Nanobody replacements at the surface of an Actinomycetota MutT

The surface covered by the starting nanobody ran across several β-strands of the target and onto neighbouring loops and helices, mixing aromatic and aliphatic side chains with charged ones. The target was the protein annotated as DNA mismatch repair protein MutT, from Actinomycetota, and the sequence used may represent one domain of it. All structures and binding outcomes here came from computational prediction, and none was measured experimentally.

Target sequence: MSEQIVLAAGGIIRNNSNEFLVIHRSKYDDWSFPKGKLDHGEELEECALREVHEETGFYCELRDFLGTVAYVDRKGREKKVYYWQMKILDGYFQENSEVDAIDWLHKAQALEILSYSHDRELLTQISST

Starting nanobody (VHH) sequence: QVQLQESGGGLVQAGGSLRLSCVASGRTLPNSDDVWFRQAPGKERKFVAAIDARGTVPAESVKGRFTISRDNAKNTVHLQMNSLKPEDTAVYYCHSFPLSSGEGYWGKGTQVTVSS

Co-folded model of the target and the binder:
Amino acid sequence: MSEQIVLAAGGIIRNNSNEFLVIHRSKYDDWSFPKGKLDHGEELEECALREVHEETGFYCELRDFLGTVAYVDRKGREKKVYYWQMKILDGYFQENSEVDAIDWLHKAQALEILSYSHDRELLTQISST
Amino acid sequence: QVQLQESGGGLVQAGGSLRLSCVASGRTLPNSDDVWFRQAPGKERKFVAAIDARGTVPAESVKGRFTISRDNAKNTVHLQMNSLKPEDTAVYYCHSFPLSSGEGYWGKGTQVTVSS
Repeated sequence: MSEQIVLAAGGIIRNNSNEFLVIHRSKYDDWSFPKGKLDHGEELEECALREVHEETGFYCELRDFLGTVAYVDRKGREKKVYYWQMKILDGYFQENSEVDAIDWLHKAQALEILSYSHDRELLTQISST
Repeated sequence: QVQLQESGGGLVQAGGSLRLSCVASGRTLPNSDDVWFRQAPGKERKFVAAIDARGTVPAESVKGRFTISRDNAKNTVHLQMNSLKPEDTAVYYCHSFPLSSGEGYWGKGTQVTVSS
């Protein structure tokens, strides 16, 4: 039996007002954290920062590693996502082919809007302040 | 509740090898994702290698030199470090993420020093 797992990395970004960045994808009409697949030869931290920038336009600084989530994606592939907490350094959002909106929400509102339980579980571990 | 203790660090010359161990209490290893990180002086912690039920993932910078493994009978995760370089000098931490809890736990670290 051939087992293939997709490796990905992403970020949970907090701003100076203790709001968390969530992204919206028009294709799926969902709210989640920015993340994406690991490229060949890429370190997971590089992937996390690159994908956050590609999806949100923000350049970020890594903070503490938070943990991983595993799930089966919409194409039936097992996926493992490595998440870091992040702080924004610079940049601005521009709509792109995957992400059509973002929002900055305090923890309680973010927990309410996030579409997936594994994302809500990760955010629960992070202090609201 | 969950406590992690690293061991096996020390001073070694470049080109040498070390084997690190991380002993966990309060849980069994097959039900957790385990990761080694390292932190050089004045720098952030960096991913080194991970192991879970599906296999292992090394950082690109250590691929081919470091191997993560686990010994379920001893509730221990290992990091075999070969062909060591001065750049590998760091405090090495284990991190365990039990799949059922959604919480991660850090060990206290073990110093590895590679002399040129």

Residues were numbered sequentially along each chain, not by an antibody scheme. In the starting model, the binder's framework lay against target Phe65, Leu44 and the loop around Glu43. CDR2 met target Leu7, Glu78, Lys80 and Tyr82, CDR1 reached Thr68 and Lys80, and CDR3 extended past Phe65 and Gly67 to Gln125. Each mutant was made from the best design so far, called the incumbent, and compared with it.

Mutant 1. V57Q, in CDR2, was predicted to destabilize the complex. Binder Val57 had rested against Leu7, on a strand of the target. With glutamine there, the calculation could not place the binder reliably, so no new contacts could be read. A polar amide was probably a poor partner for the leucine, which offers no side-chain hydrogen bond to repay the loss of water. The starting design remained the incumbent.

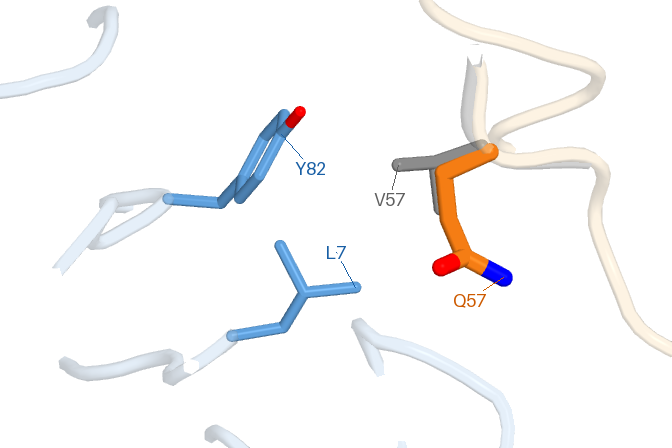
V57Q laid onto the earlier design's pose near target Leu7 and Tyr82, with the old side chain in gray, the new one in orange and target residues in blue. Dashes in these pictures mark polar contacts in a single prediction; the text goes by what most predictions agree on, which may be fewer bonds.

Mutant 2. G102F, in CDR3, gave a much higher predicted affinity. Binder Gly102 had made a backbone hydrogen bond to Gln125, on a target helix. Phenylalanine preserved that bond and also laid its side chain against Gln125. The gain plausibly came from covering helix surface that glycine, having no side chain, had left open, perhaps helped by a less flexible loop. This mutant became the incumbent.

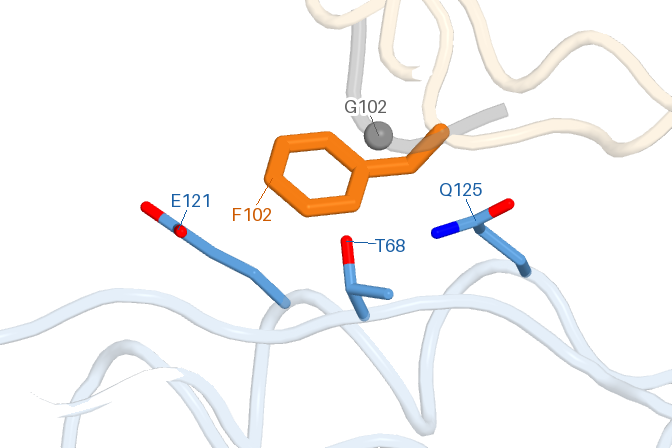
G102F, shown with target Thr68, Glu121 and Gln125.

Mutant 3. F102P was strongly disfavored by the calculation. The incumbent's Phe102 had both a backbone hydrogen bond and side-chain contact with target Gln125, whereas the proline mutant yielded no trustworthy arrangement of the two proteins. Proline removes the aromatic ring, lacks a backbone NH and restricts the shapes a loop can take. Any of these could have disturbed the approach of CDR3 to the helix. Phe102 was retained.

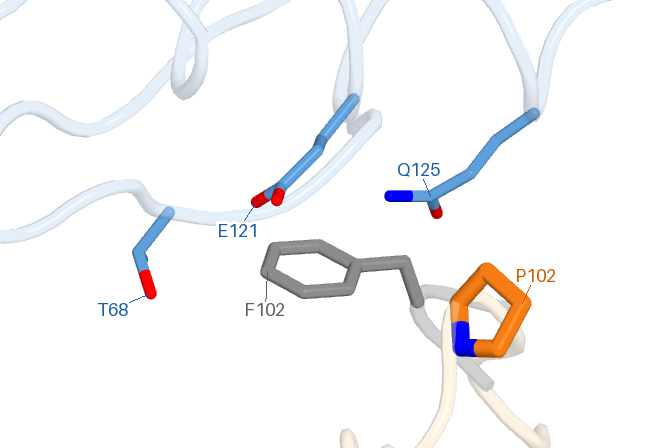
F102P, shown with target Thr68, Glu121 and Gln125.

Mutant 4. With F102L, predicted affinity was lower. Leucine maintained the backbone hydrogen bond to target Gln125, but its side chain lay against Glu121, where phenylalanine had lain against Gln125. Hydrophobic character and the backbone bond were therefore not enough to match the incumbent. Together with the glycine and proline results, this suggested that a broad, flat ring fitted the helix surface particularly well. The replacement was discarded.

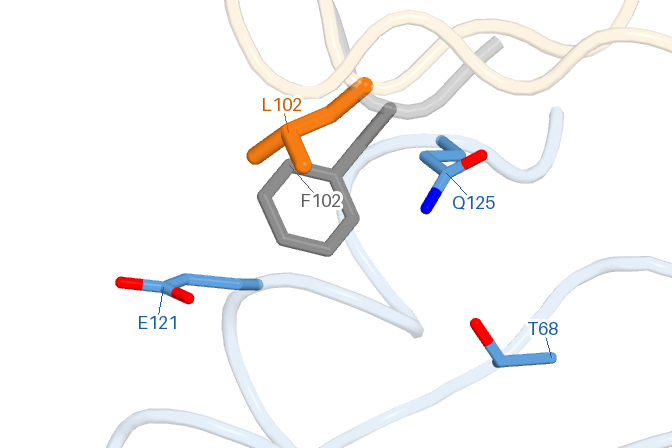
F102L, shown with target Thr68, Glu121 and Gln125.

Mutant 5. A50M, in CDR2, was predicted to destabilize the complex severely. The methyl group of binder Ala50 had sat against target Tyr82. In the mutant model the nanobody adopted a different pose, with Met50 next to target Lys107 and Ala108, away from its former partner. The likely explanation was that the original interface had too little room over the tyrosine for a long side chain, so the new contacts reflected a displaced binder. Ala50 stayed.

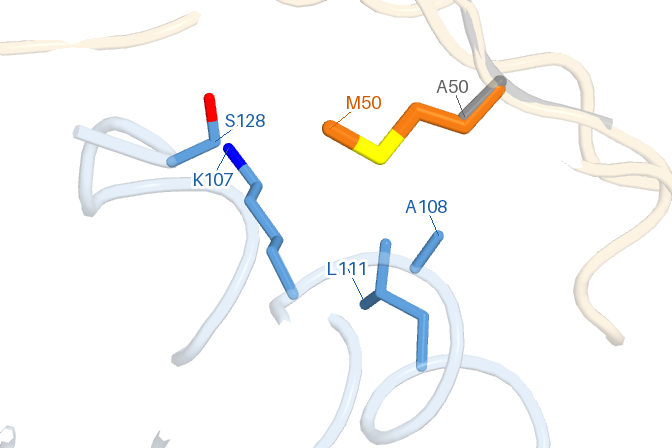
A50M with the old binder laid onto the new pose, near target Lys107, Ala108, Leu111 and Ser128.

Mutant 6. D52T, also in CDR2, lowered predicted affinity sharply. Binder Asp52 had formed a salt bridge with Lys80 on a target strand, and no dependable model of the complex emerged with threonine in its place. Threonine is neutral and β-branched, and its hydroxyl cannot reproduce the attraction between a carboxylate and a lysine. Loss of that pairing was a reasonable inference, although the change in shape could also have mattered. The incumbent was unchanged.

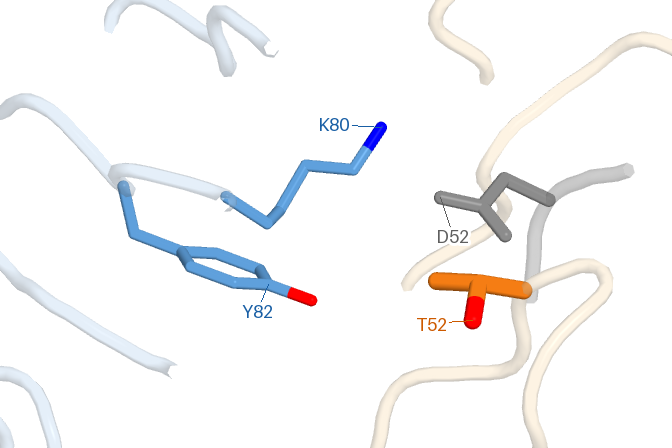
D52T, shown with target Lys80 and Tyr82.

Mutant 7. F97Q, in CDR3, was favored by the calculation. Binder Phe97 had lain over target Gly67, while Gln97 formed a hydrogen bond to the backbone of the adjacent Thr68. A glycine in a strand leaves the main chain accessible and gives a ring little side-chain surface to grip. An amide able to pair with that main chain appeared to be the better match. The mutant, carrying Gln97 along with Phe102, became the incumbent.

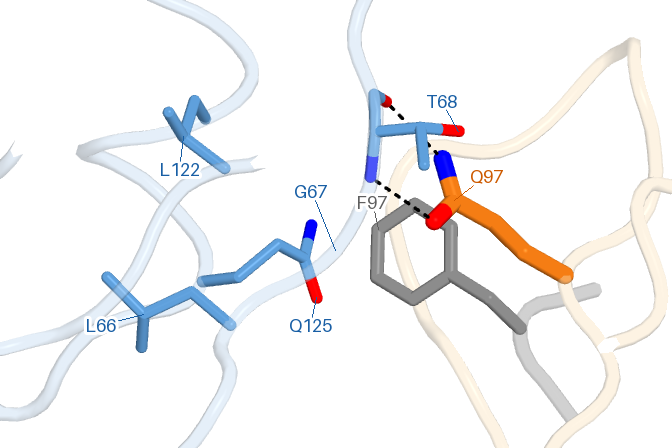
F97Q, shown with target Leu66, Gly67, Thr68, Leu122 and Gln125.

Mutant 8. A59V, at the end of CDR2, was predicted to destabilize the complex greatly. Binder Ala59 had only grazed target Glu43, and the valine mutant had no well-defined binding position. So light a contact did not explain so large an effect. One possibility was that the branched side chain crowded its neighbours, including binder Glu60 and Ser61, whose backbones were hydrogen bonded to Glu43. Alanine was kept.

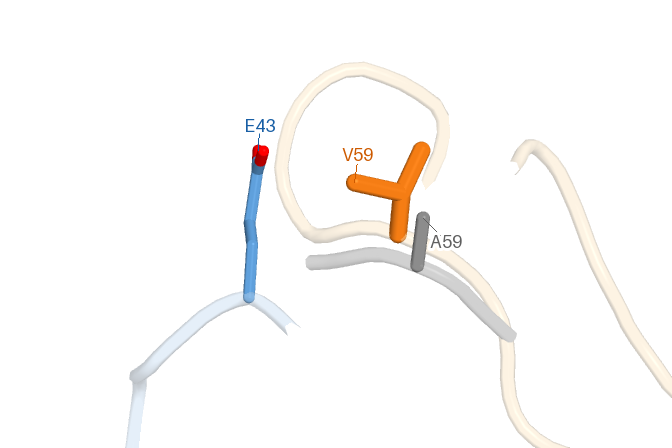
A59V, shown with target Glu43.

Mutant 9. For D52N, predicted affinity was far lower. The salt bridge from binder Asp52 to target Lys80 disappeared, and Asn52 made only glancing contact with Lys80 and Ile5. This was a cleaner test than threonine, since asparagine has nearly the size and shape of aspartate but carries no charge. The two results together pointed to the negative charge as the important feature at this position. Asp52 remained in the incumbent.

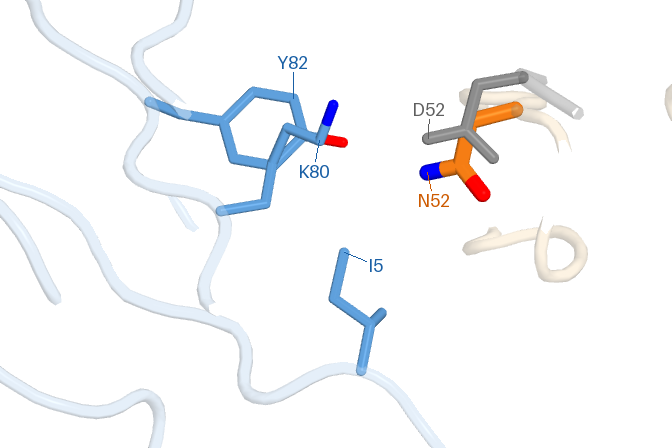
D52N, shown with target Ile5, Lys80 and Tyr82.

Mutant 10. V57L was predicted to stabilize the complex. Where binder Val57 had reached only target Leu7, leucine also met Leu44 and Tyr82. Binder Phe47 lost its own contact with Tyr82, but the exchange was favorable overall. The longer nonpolar side chain seemed to fill the hydrophobic patch formed by these target residues more completely. Glutamine had also added length here, so the contrast suggested that the extra reach had to be nonpolar. Leu57 was carried forward in the new incumbent.

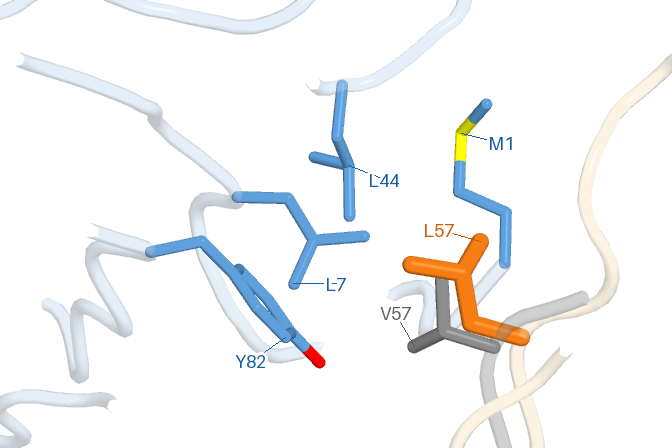
V57L, shown with target Met1, Leu7, Leu44 and Tyr82.

Mutant 11. The calculation heavily disfavored L57A. Alanine gave up the contacts of binder Leu57 with target Leu44 and Tyr82 and scarcely reached Leu7. Elsewhere, binder Phe47 regained contact with Tyr82, and binder Ser61 gained a hydrogen bond to target Glu43, but these did not compensate. The result fitted the view that the patch needed nonpolar bulk from position 57, with leucine supplying more than valine and alanine too little. Leu57 was retained.

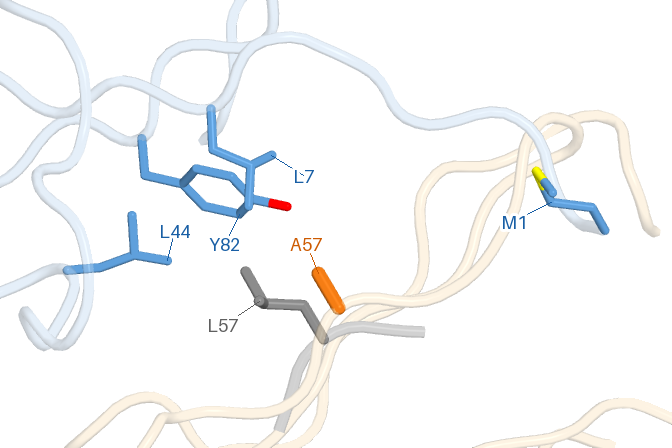
L57A, shown with target Met1, Leu7, Leu44 and Tyr82.

Mutant 12. G104H, in CDR3, left predicted affinity essentially unchanged. Binder Gly104 had brushed target Gln125, and the histidine settled against target Leu66. There was evidently room for a ring, but the added contact brought no clear benefit. Its value may have been offset by the cost of partly burying a polar group or of losing glycine's backbone freedom. The incumbent kept Gly104.

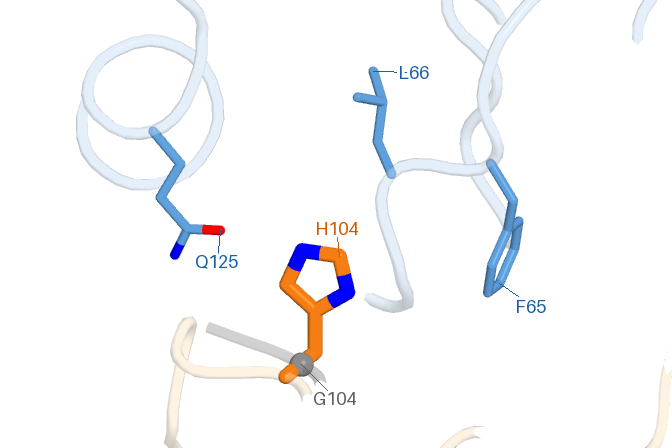
G104H, shown with target Phe65, Leu66 and Gln125.

Mutant 13. P30S, in CDR1, was neither favored nor disfavored to any clear degree. Neither proline nor serine at binder position 30 made persistent contact with the target. Serine allows more backbone motion than proline, but that difference apparently mattered little in a part of the loop outside the interface. The replacement was not adopted.

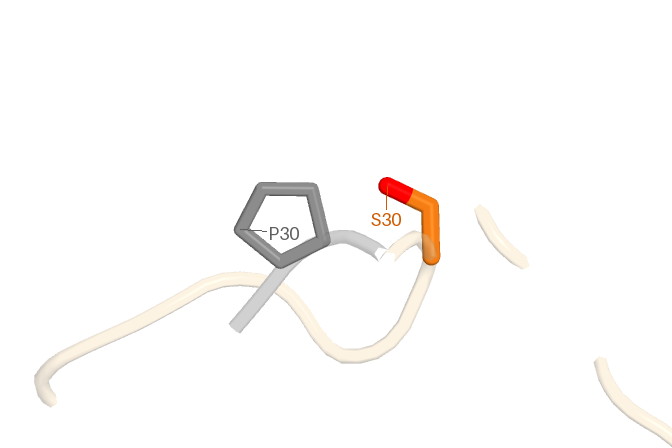
P30S, with no target residue close enough to be drawn.

Mutant 14. D33T/A53N, in CDR1 and CDR2 respectively, raised predicted affinity. Binder Asp33 had formed a hydrogen bond to target Thr68 and a salt bridge with Lys80, whereas Thr33 made just a hydrogen bond to Lys80. Position 53 had no lasting contact with the target as either alanine or asparagine. The contacts did not explain the improvement, and neither replacement was tested alone, so neither could be credited. With binder Asp52 already paired to Lys80, a second carboxylate may have been dispensable, or Asn53 may have influenced the shape of CDR2. Both replacements entered the incumbent.

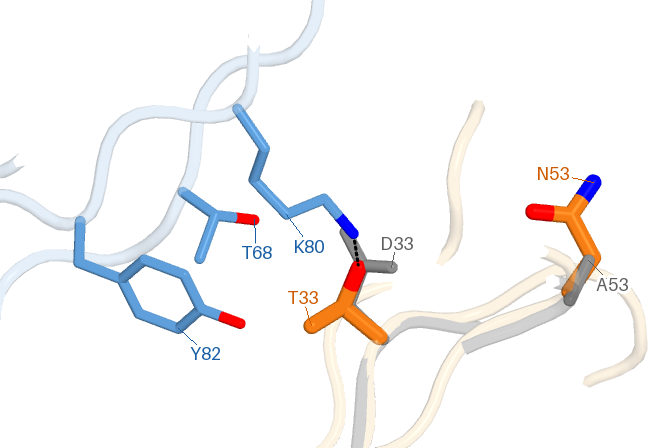
D33T/A53N, shown with target Thr68, Lys80 and Tyr82.

Mutant 15. D52Y/L57R, both in CDR2, was predicted to destabilize the complex by a wide margin. In the incumbent, Asp52 had paired with target Lys80, and Leu57 had nestled among target Leu7, Leu44 and Tyr82. The mutant could not be positioned on the target with any certainty. Tyrosine removed the negative charge and added bulk, while arginine brought a positive charge to the position that had faced a hydrophobic patch. Earlier single replacements suggested that either could be harmful, but their shares could not be separated. The incumbent stood.

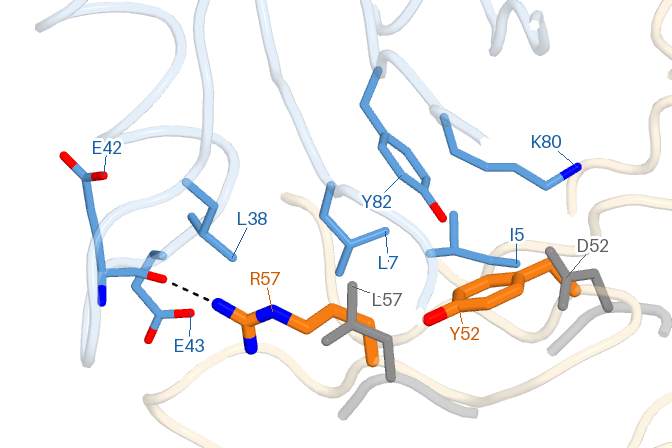
D52Y/L57R, shown with target residues including Leu7, Glu43, Lys80 and Tyr82.

The best design overall was mutant 14, which differed from the start by D33T/A53N/V57L/F97Q/G102F. Its predicted affinity was much higher than that of the starting nanobody, and its interface was modelled with confidence. In that model, binder Phe102 still made its backbone hydrogen bond to target Gln125, while its ring now lay against target Val69, His118 and Glu121.

Final nanobody sequence: QVQLQESGGGLVQAGGSLRLSCVASGRTLPNSTDVWFRQAPGKERKFVAAIDNRGTLPAESVKGRFTISRDNAKNTVHLQMNSLKPEDTAVYYCHSQPLSSFEGYWGKGTQVTVSS

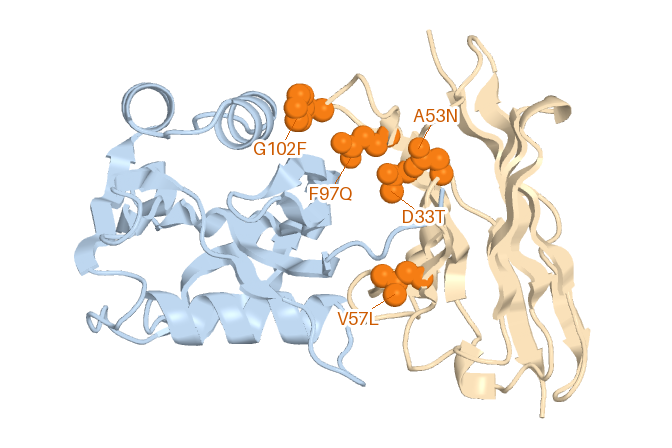
The whole final complex, with the target in pale blue, the binder in pale orange and the side chains that differ from the start as orange spheres.

For this target, the predictions favored an aromatic ring at binder position 102, beside the helix bearing Gln125, and a leucine at 57 to fill the patch of target Leu7, Leu44 and Tyr82. They favored a negative charge at 52 opposite target Lys80, and a hydrogen-bonding amide at 97 facing the backbone of target Thr68. Small alanines were preferred at 50, over target Tyr82, and at 59, beside target Glu43. Thr33 and Asn53 were favored as a pair, while the replacements at 30 and 104 made little difference.

Other contacts persisted from start to finish without being tested. Binder Phe37, His95 and Trp106 gathered around target Phe65, and binder Arg54 formed a salt bridge with target Glu78. Binder Phe47 engaged target Leu44 and Glu45, and binder Glu60 and Ser61 held the target loop at Glu43. The changes to avoid, according to the calculation, were removing the charge at 52, enlarging the side chain at 50 or 59, making 57 polar or very small, and exchanging the ring at 102 for leucine or, above all, proline.